Client: My target is a DUF1330 domain-containing protein from Flavobacteriaceae, possibly just one domain of it. The site is mostly helical, with some loop residues alongside.

The target sequence is: MSQSYIEVTPEKFKEFIDFEIEGPFQMLNLLKFKEKVNETGTSGAEAYLEYMKAATPFFQDSKAKIIFNGKPMFNIIGPENHLEWDKVLIVEYASKQDFLGMITKEGYPGHLRTRALEDSRLILCTS

My starting nanobody, numbered sequentially along its chain, is: QGQLVESGGGLVQPGGSLRLSCADAGSISSYDLMAWYRQAPGKERELVARIISSGETYYADFVKGRFTISRDNAKSTLYLQMNSLKPEDTAMYYCARWEAVGGYLERYWGQGTRVTVSA

The two are predicted to dock like this:
């Protein structure tokens, strides 16, 4: 069975909370957009753009930095004739508390992200 | 499933101290993320301090070392120790917790406790 992963589960959120990390880290977003968002009648790509617009003040307040925003073009190594992802986004946060501050702030538009996506990965990275 | 209940507010002179408490009929030890907020008359609710289950804390800039957030799992209580209180700290103080529900964070508020710092 194939699964999609869009939203954090309570178990994964607890794992993130318990995971000790100091200093800056990066969140790697691998994103697959819906073809059409029923609620808005727009494409998933358009809906994700609306999410990013709405989220911009929150990113700025949290000192988050978009360090990469790119469109996959083809797999050099990967499934033949199949692109799994429509966008690769890497956001750097100064600390876990800055990330938590962003997603817990009143009005943070998490629901706009959710409805735009067919599938995703959100992977915590350090350098 | 609990209801957050704040206590410890009151009237205090400038420079004084208060300790606010936030309890849940259940247990707060299961909450991953808790915070104190405040709302002065005519203003928006603003973050004062946040604590996560690992014990890591965050404070708003205006706190400047005067307040300390902590939790006591044995007593199932979240605290805010407020020292060097100023008239501008006068506000309703609210306890908050978050829960990951269906892939997003839901925030739950207490009823609040009033702090008045009179000149």
């Amino acid at each position: 069975m194939s699964q999609s992963y869009i939203e954090v589960t309570p178990e994964k959120f607890k794992e993130f909370i318990d995971f000790e990390i100091e200093g800056p880290f990066q969140m790697l977003n691998l994103l697959k957009f819906k073809e059409k968002v029923n609620e808005t009648g727009t494409s998933g790509a358009e809906a994700y753009l609306e999410y990013m617009k709405a989220a911009t003040p929150f990113f700025q307040d949290s000192k988050a930095k978009i360090i990469f925003n790119g469109k996959p073009m083809f797999n050099i190594i990967g499934p033949e004739n199949h692109l799994e992802w429509d966008k690769v986004l890497i956001v750097e946060y100064a600390s876990k508390q800055d990330f938590l501050g962003m997603i817990t702030k009143e009005g943070y538009p998490g629901h706009l992200r959710t409805r735009a996506l067919e599938d995703s990965r959100l992977i915590l990275c350090t350098s | 499933q609990g209801q957050l209940v704040e206590s410890g507010g009151g009237l205090v002179q400038p420079g004084g101290s208060l300790r606010l408490s936030c309890a849940d009929a259940g247990s707060i030890s299961s909450y991953d993320l808790m915070a104190w907020y405040r709302q002065a008359p005519g203003k928006e609710r603003e973050l004062v301090a946040r604590i996560i289950s690992s014990g890591e804390t965050y404070y708003a800039d205006f706190v400047k070392g005067r307040f300390t957030i902590s939790r006591d799992n044995a007593k199932s209580t979240l605290y805010l120790q407020m020292n060097s209180l100023k008239p501008e700290d006068t506000a309703m103080y609210y306890c908050a917790r978050w829960e990951a529900v269906g892939g997003y964070l839901e925030r739950y508020w207490g009823q609040g406790t009033r702090v008045t710092v009179s000149a």

How do they meet?

Consultant: The structures and outcomes here are all computed, so they are plausible predictions without experimental confirmation. In the binder's CDR1, Asp32 lies against target Phe13, Lys14 and Ile17, forming a salt bridge with the lysine. In CDR2, Arg50, Glu56 and Tyr58 gather around target Gln97, while Ile52 and Ser53 meet target Ile17 and Asp18. CDR3 covers target Pro10, Phe13, Ile103, Thr104 and Glu106. Each step is compared with the parent, the best design up to that point.

Client: What happens on changing binder isoleucine 52 to glutamine?

Consultant: Predicted binding is about unchanged, so the parent stays. Glutamine keeps the contact with target Ile17, reaches Leu100, and hydrogen bonds to Gln97 and the Ile17 backbone. The cost of taking an amide out of water may offset those gains.

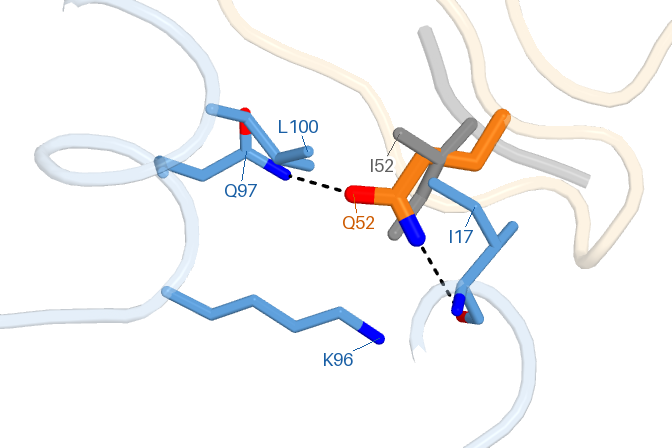
Isoleucine 52 to glutamine, with the old side chain gray, the new one orange, and target Ile17, Lys96, Gln97 and Leu100 blue. Here and below, any dashes link polar atoms that lie close in one sampled model; only those that persist from model to model count as bonds in the text.

Client: And serine 53 to tryptophan with tyrosine 58 to leucine?

Consultant: This is a much poorer predicted binder. It cannot be placed reliably, so its contacts are unknown. Losing serine's hydrogen bond to target Asp18 or tyrosine's packing against target Gln97 could be responsible.

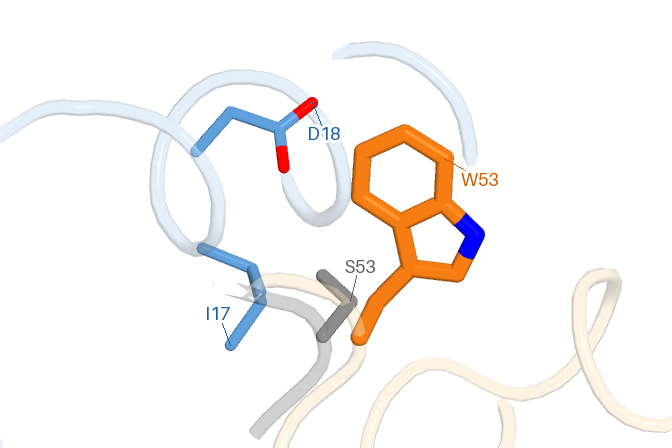
Serine 53 to tryptophan, beside target Ile17 and Asp18.

Client: What about arginine 50 to tyrosine?

Consultant: Predicted binding is greatly reduced. Arginine hydrogen bonds to both the backbone and side chain of target Gln97, whereas the variant has no dependable placement. A rigid ring with one hydroxyl probably cannot replace arginine's flexible reach and multiple donors.

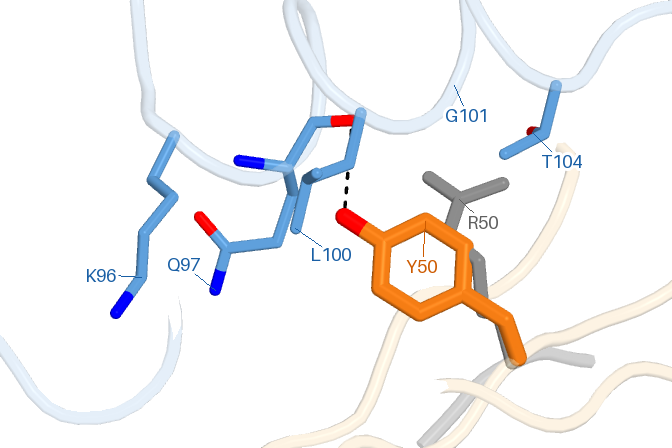
Arginine 50 to tyrosine, near target Gln97, Leu100 and Gly101.

Client: Suppose we change serine 53 to aspartate and glycine 102 to proline?

Consultant: The modelled interaction gets much weaker, and its geometry is uncertain. Aspartate may repel target Asp18, serine's former partner. Glycine only grazes target Glu7, but proline could distort CDR3.

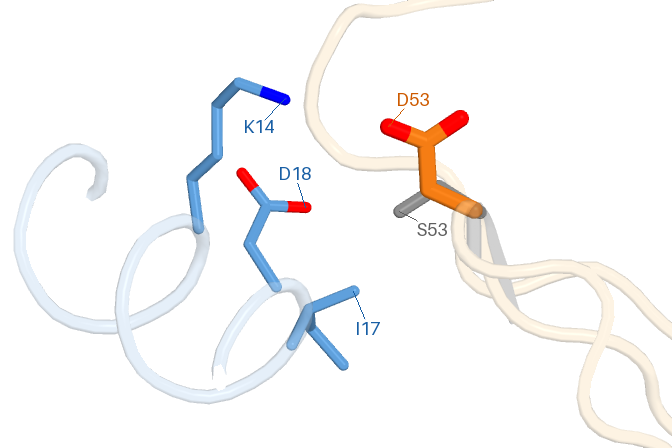
Serine 53 to aspartate, with target Lys14, Ile17 and Asp18.

Client: How does glycine 102 to alanine fare?

Consultant: It scores about level with the parent and is not kept. Both residues just brush target Glu7, so the added methyl seems to have little to engage.

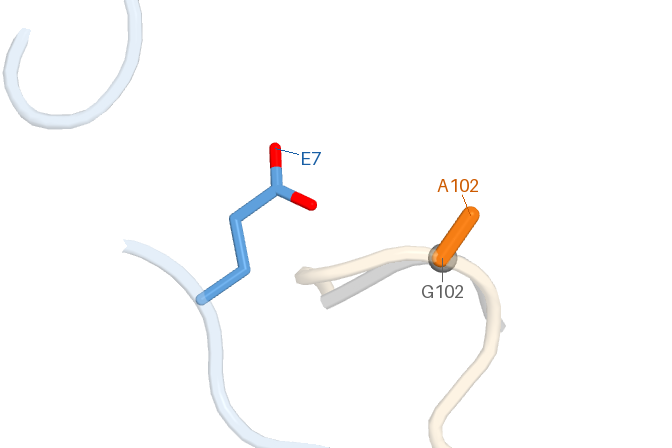
Glycine 102 to alanine, near target Glu7.

Client: What of isoleucine 52 to tyrosine plus glycine 103 to tyrosine?

Consultant: The pair is predicted to bind far more weakly, with no clear docking position. In the parent, isoleucine rests on target Ile17 and glycine skims target Glu7 and Val8. Either ring might crowd its surroundings.

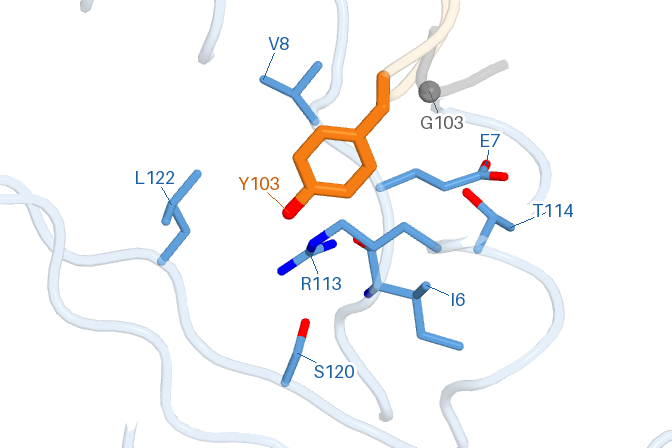
Glycine 103 to tyrosine, overlaid on the parent's pose near target Glu7, Val8 and Arg113.

Client: And serine 53 to isoleucine?

Consultant: Predicted binding is reduced, and the binder's placement is unresolved. Isoleucine has no hydroxyl to offer target Asp18. A preference for a small, neutral hydrogen bond donor would also fit the steps containing tryptophan and aspartate here.

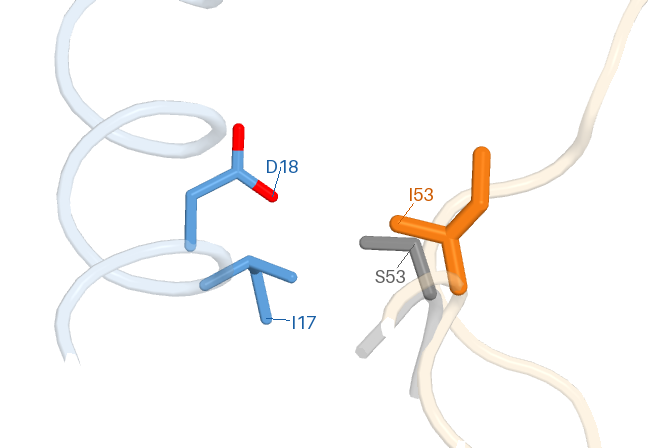
Serine 53 to isoleucine, beside target Ile17 and Asp18.

Client: What follows from leucine 33 to tryptophan with arginine 50 to glycine?

Consultant: That scores far below the parent, without a trustworthy pose. Glycine cannot supply arginine's bonds to target Gln97, and tryptophan may be too large where leucine lightly meets target Thr104.

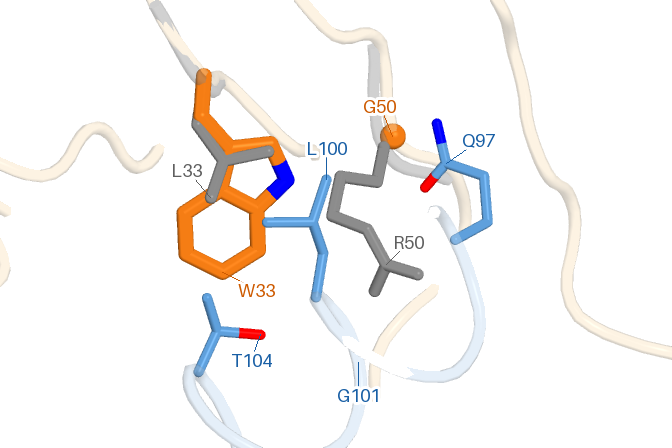
Leucine 33 to tryptophan and arginine 50 to glycine, overlaid on the parent's pose by target Gln97, Leu100 and Thr104.

Client: And leucine 33 to lysine with arginine 50 to leucine?

Consultant: Predicted binding is sharply reduced, and the new contacts cannot be assigned. Leucine lacks arginine's donors for target Gln97, and a positive charge at binder position 33 apparently does not compensate. It may carry its own cost.

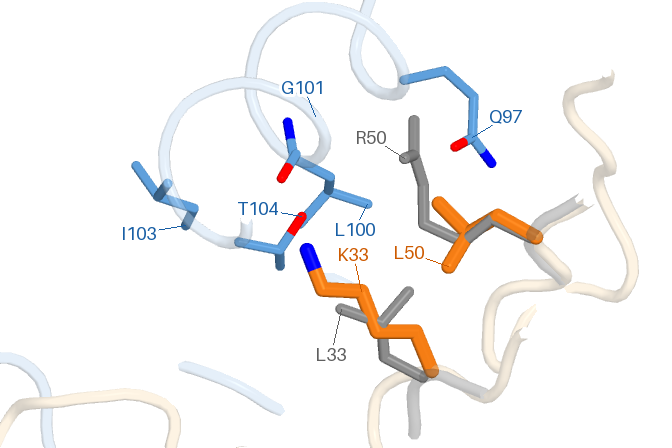
Arginine 50 to leucine and leucine 33 to lysine, overlaid on the parent's pose by target Gln97, Leu100 and Thr104.

Client: How about leucine 33 to methionine and tyrosine 58 to serine?

Consultant: It is a poorer predicted binder, of uncertain orientation. Serine probably cannot cover target Gln97 as the ring does, though methionine near target Thr104 could also contribute.

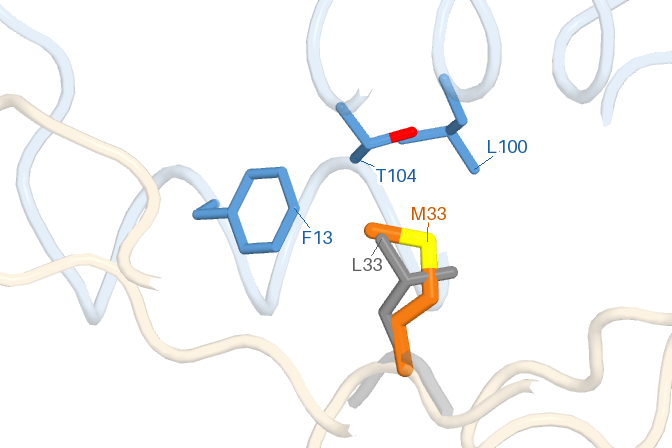
Leucine 33 to methionine, among target Phe13, Leu100 and Thr104.

Client: What about leucine 33 to histidine with leucine 105 to isoleucine?

Consultant: The modelled interaction gets far weaker, and no reliable arrangement emerges. Binder Leu105 sits against target Phe13 and Ile103, where different branching might fit badly. The more polar histidine is an equally possible cause.

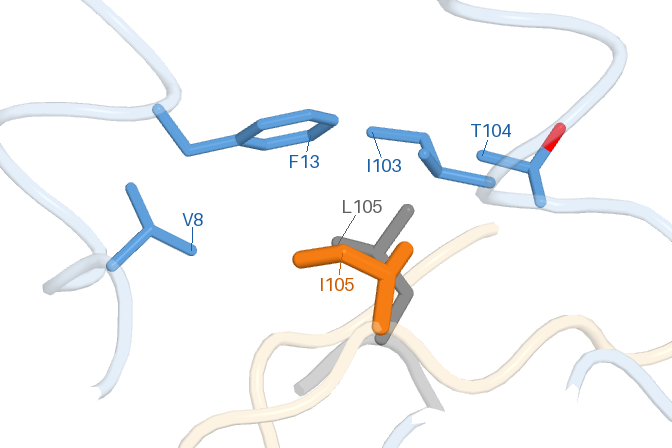
Leucine 105 to isoleucine, with target Val8, Phe13 and Ile103.

Client: What does alanine 100 to valine do?

Consultant: Predicted binding is greatly improved, and this becomes the parent. Alanine touches target Pro10 and Phe13; valine keeps both and adds Val8 and Thr9. Its two extra methyl groups probably fill space against this largely nonpolar patch. Binder Tyr104 also gains contact with target His111.

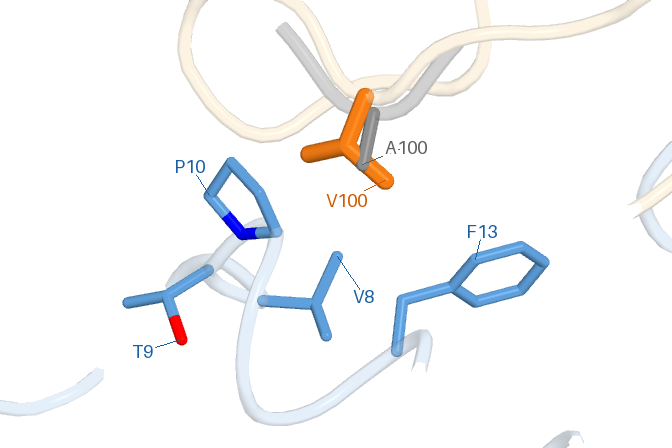
Alanine 100 to valine, with target Val8, Thr9, Pro10 and Phe13.

Client: And threonine 57 to alanine with glycine 102 to arginine?

Consultant: This scores above the parent, so both edits carry forward. The contacts do not explain why. Before and after, position 57 only grazes target Gln97, and position 102 target Glu7. Meanwhile binder Glu56 loses its packing against target Gln97, and binder Tyr104 its hydrogen bond to target Glu7.

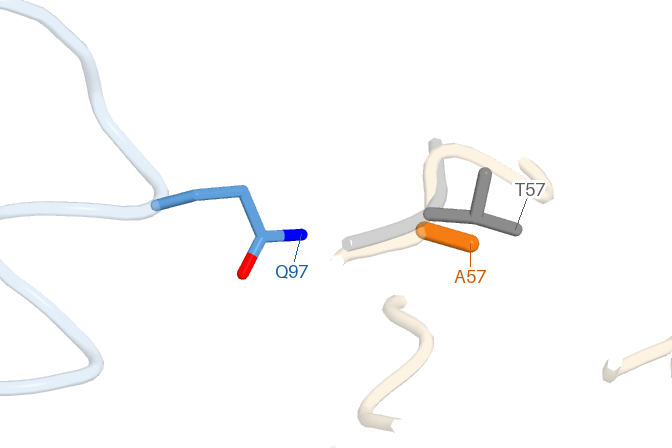
Threonine 57 to alanine, near target Gln97.

Client: What comes of glutamate 56 to aspartate with tyrosine 104 to leucine?

Consultant: The design is predicted to bind more tightly and becomes the parent. Aspartate keeps the backbone hydrogen bond to target Gln97 and adds another, perhaps because the shorter side chain lines up better with that amide. Leucine lies against target Gly110 and His111, where tyrosine meets His111 and Thr114. Either edit, or both, could supply the gain.

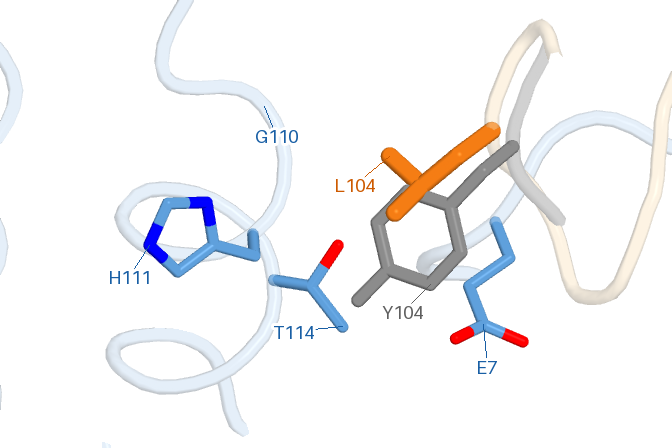
Tyrosine 104 to leucine, with target Glu7, Gly110, His111 and Thr114.

Client: Suppose we change arginine 102 to histidine and leucine 105 to tyrosine?

Consultant: That gives a much poorer predicted binder. Histidine, like arginine, hardly reaches target Glu7. Tyrosine keeps target Phe13 and Ile103 and adds Val8, but binder Asp32 loses target Phe13, binder Ser53 its bond to target Asp18, and binder Leu104 its contact with target His111. The larger ring may shift the binder, though this step does not isolate it.

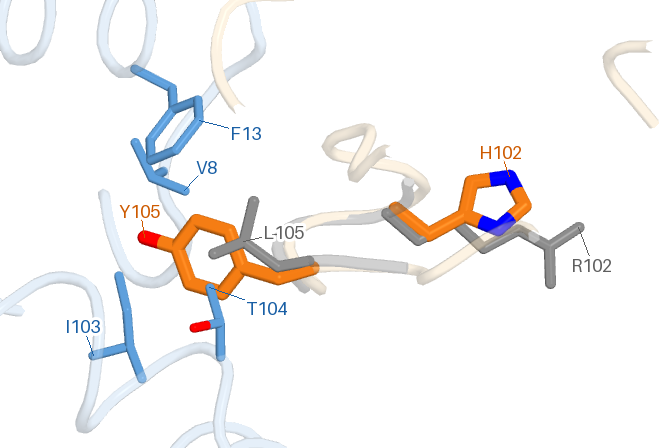
Leucine 105 to tyrosine and arginine 102 to histidine, with target Val8, Phe13 and Ile103.

Client: And arginine 102 to phenylalanine?

Consultant: The modelled interaction gets weaker. Either residue scarcely meets target Glu7, while binder Asp32 loses contact with target Phe13. Arginine may suit this exposed spot through solvation or a longer-range attraction to the glutamate.

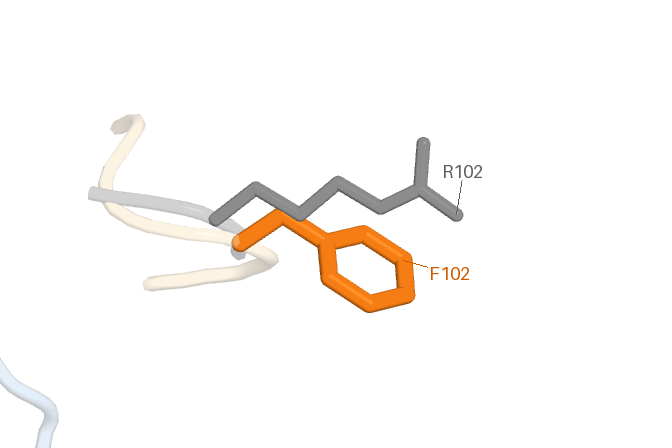
Arginine 102 to phenylalanine, with no target residue close enough to draw.

Client: How does leucine 33 to isoleucine fare?

Consultant: Predicted binding is essentially unchanged, and the parent stays. Leucine now rests against target Leu100, whereas isoleucine meets target Phe13 and Ile17. That looks like an even trade of nonpolar contacts.

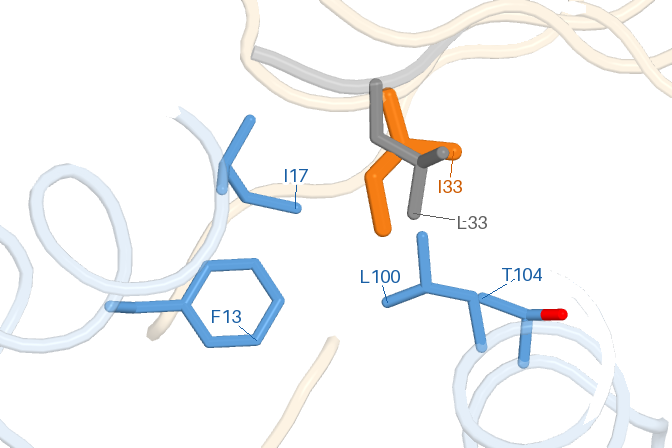
Leucine 33 to isoleucine, among target Phe13, Ile17 and Leu100.

Client: What about arginine 50 to tyrosine with isoleucine 52 to tryptophan?

Consultant: It scores far below the parent and has no credible pose. Arginine's bonds to target Gln97 are again given up. The tyrosine edit is damaging alone in the earlier step, so any added harm from tryptophan near target Ile17 is unclear.

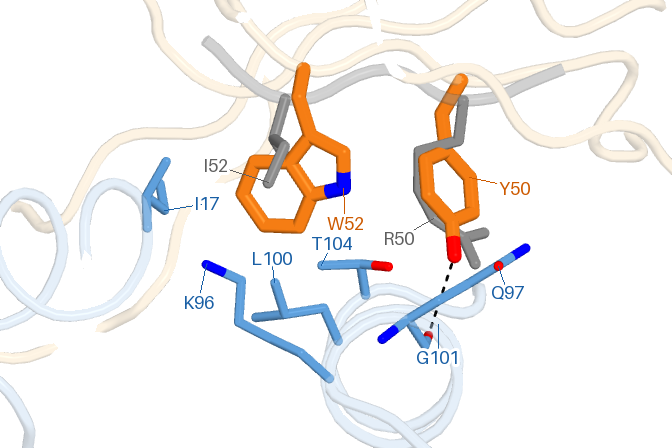
Isoleucine 52 to tryptophan and arginine 50 to tyrosine, near target Ile17, Gln97 and Leu100.

Client: Which design is best overall?

Consultant: The one carrying glutamate 56 to aspartate, threonine 57 to alanine, alanine 100 to valine, glycine 102 to arginine and tyrosine 104 to leucine. It is a far better predicted binder than the start, with a confidently modelled interface.

Its sequence is: QGQLVESGGGLVQPGGSLRLSCADAGSISSYDLMAWYRQAPGKERELVARIISSGDAYYADFVKGRFTISRDNAKSTLYLQMNSLKPEDTAMYYCARWEVVRGLLERYWGQGTRVTVSA

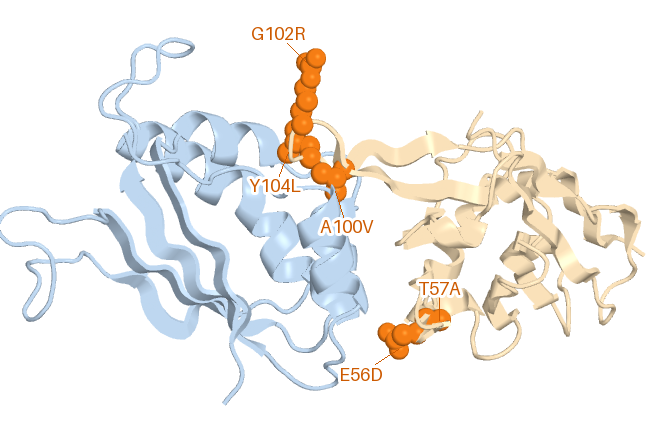
The final complex, with the target pale blue, the binder pale orange, and side chains that differ from the start as orange spheres.

Client: So what does this target want from a binder?

Consultant: The predictions favor moderately sized nonpolar side chains around target Phe13. The clearest case is binder Val100, which covers target Val8 through Pro10 as well. Binder Leu105 meets target Phe13 and Ile103, and binder position 33 accepts leucine or isoleucine.

In CDR2 they favor hydrogen bonding: Arg50 to target Gln97, and a small Ser53 to target Asp18. Binder Tyr58 lies against that glutamine, and position 52 takes isoleucine or glutamine beside target Ile17. Binder Asp56, bonding to target Gln97, and binder Leu104, against target His111, are supported only as a pair. At peripheral binder position 102, arginine is preferred to phenylalanine. Binder Asp32, Trp98 and Arg107 also form the interface, the last with a salt bridge to target Glu106, but no edit tests them.

The predictions argue against replacing binder Arg50 or Ser53, and against introducing large aromatic rings. Every step that introduces one scores below its parent, although most include a second edit that may share the blame.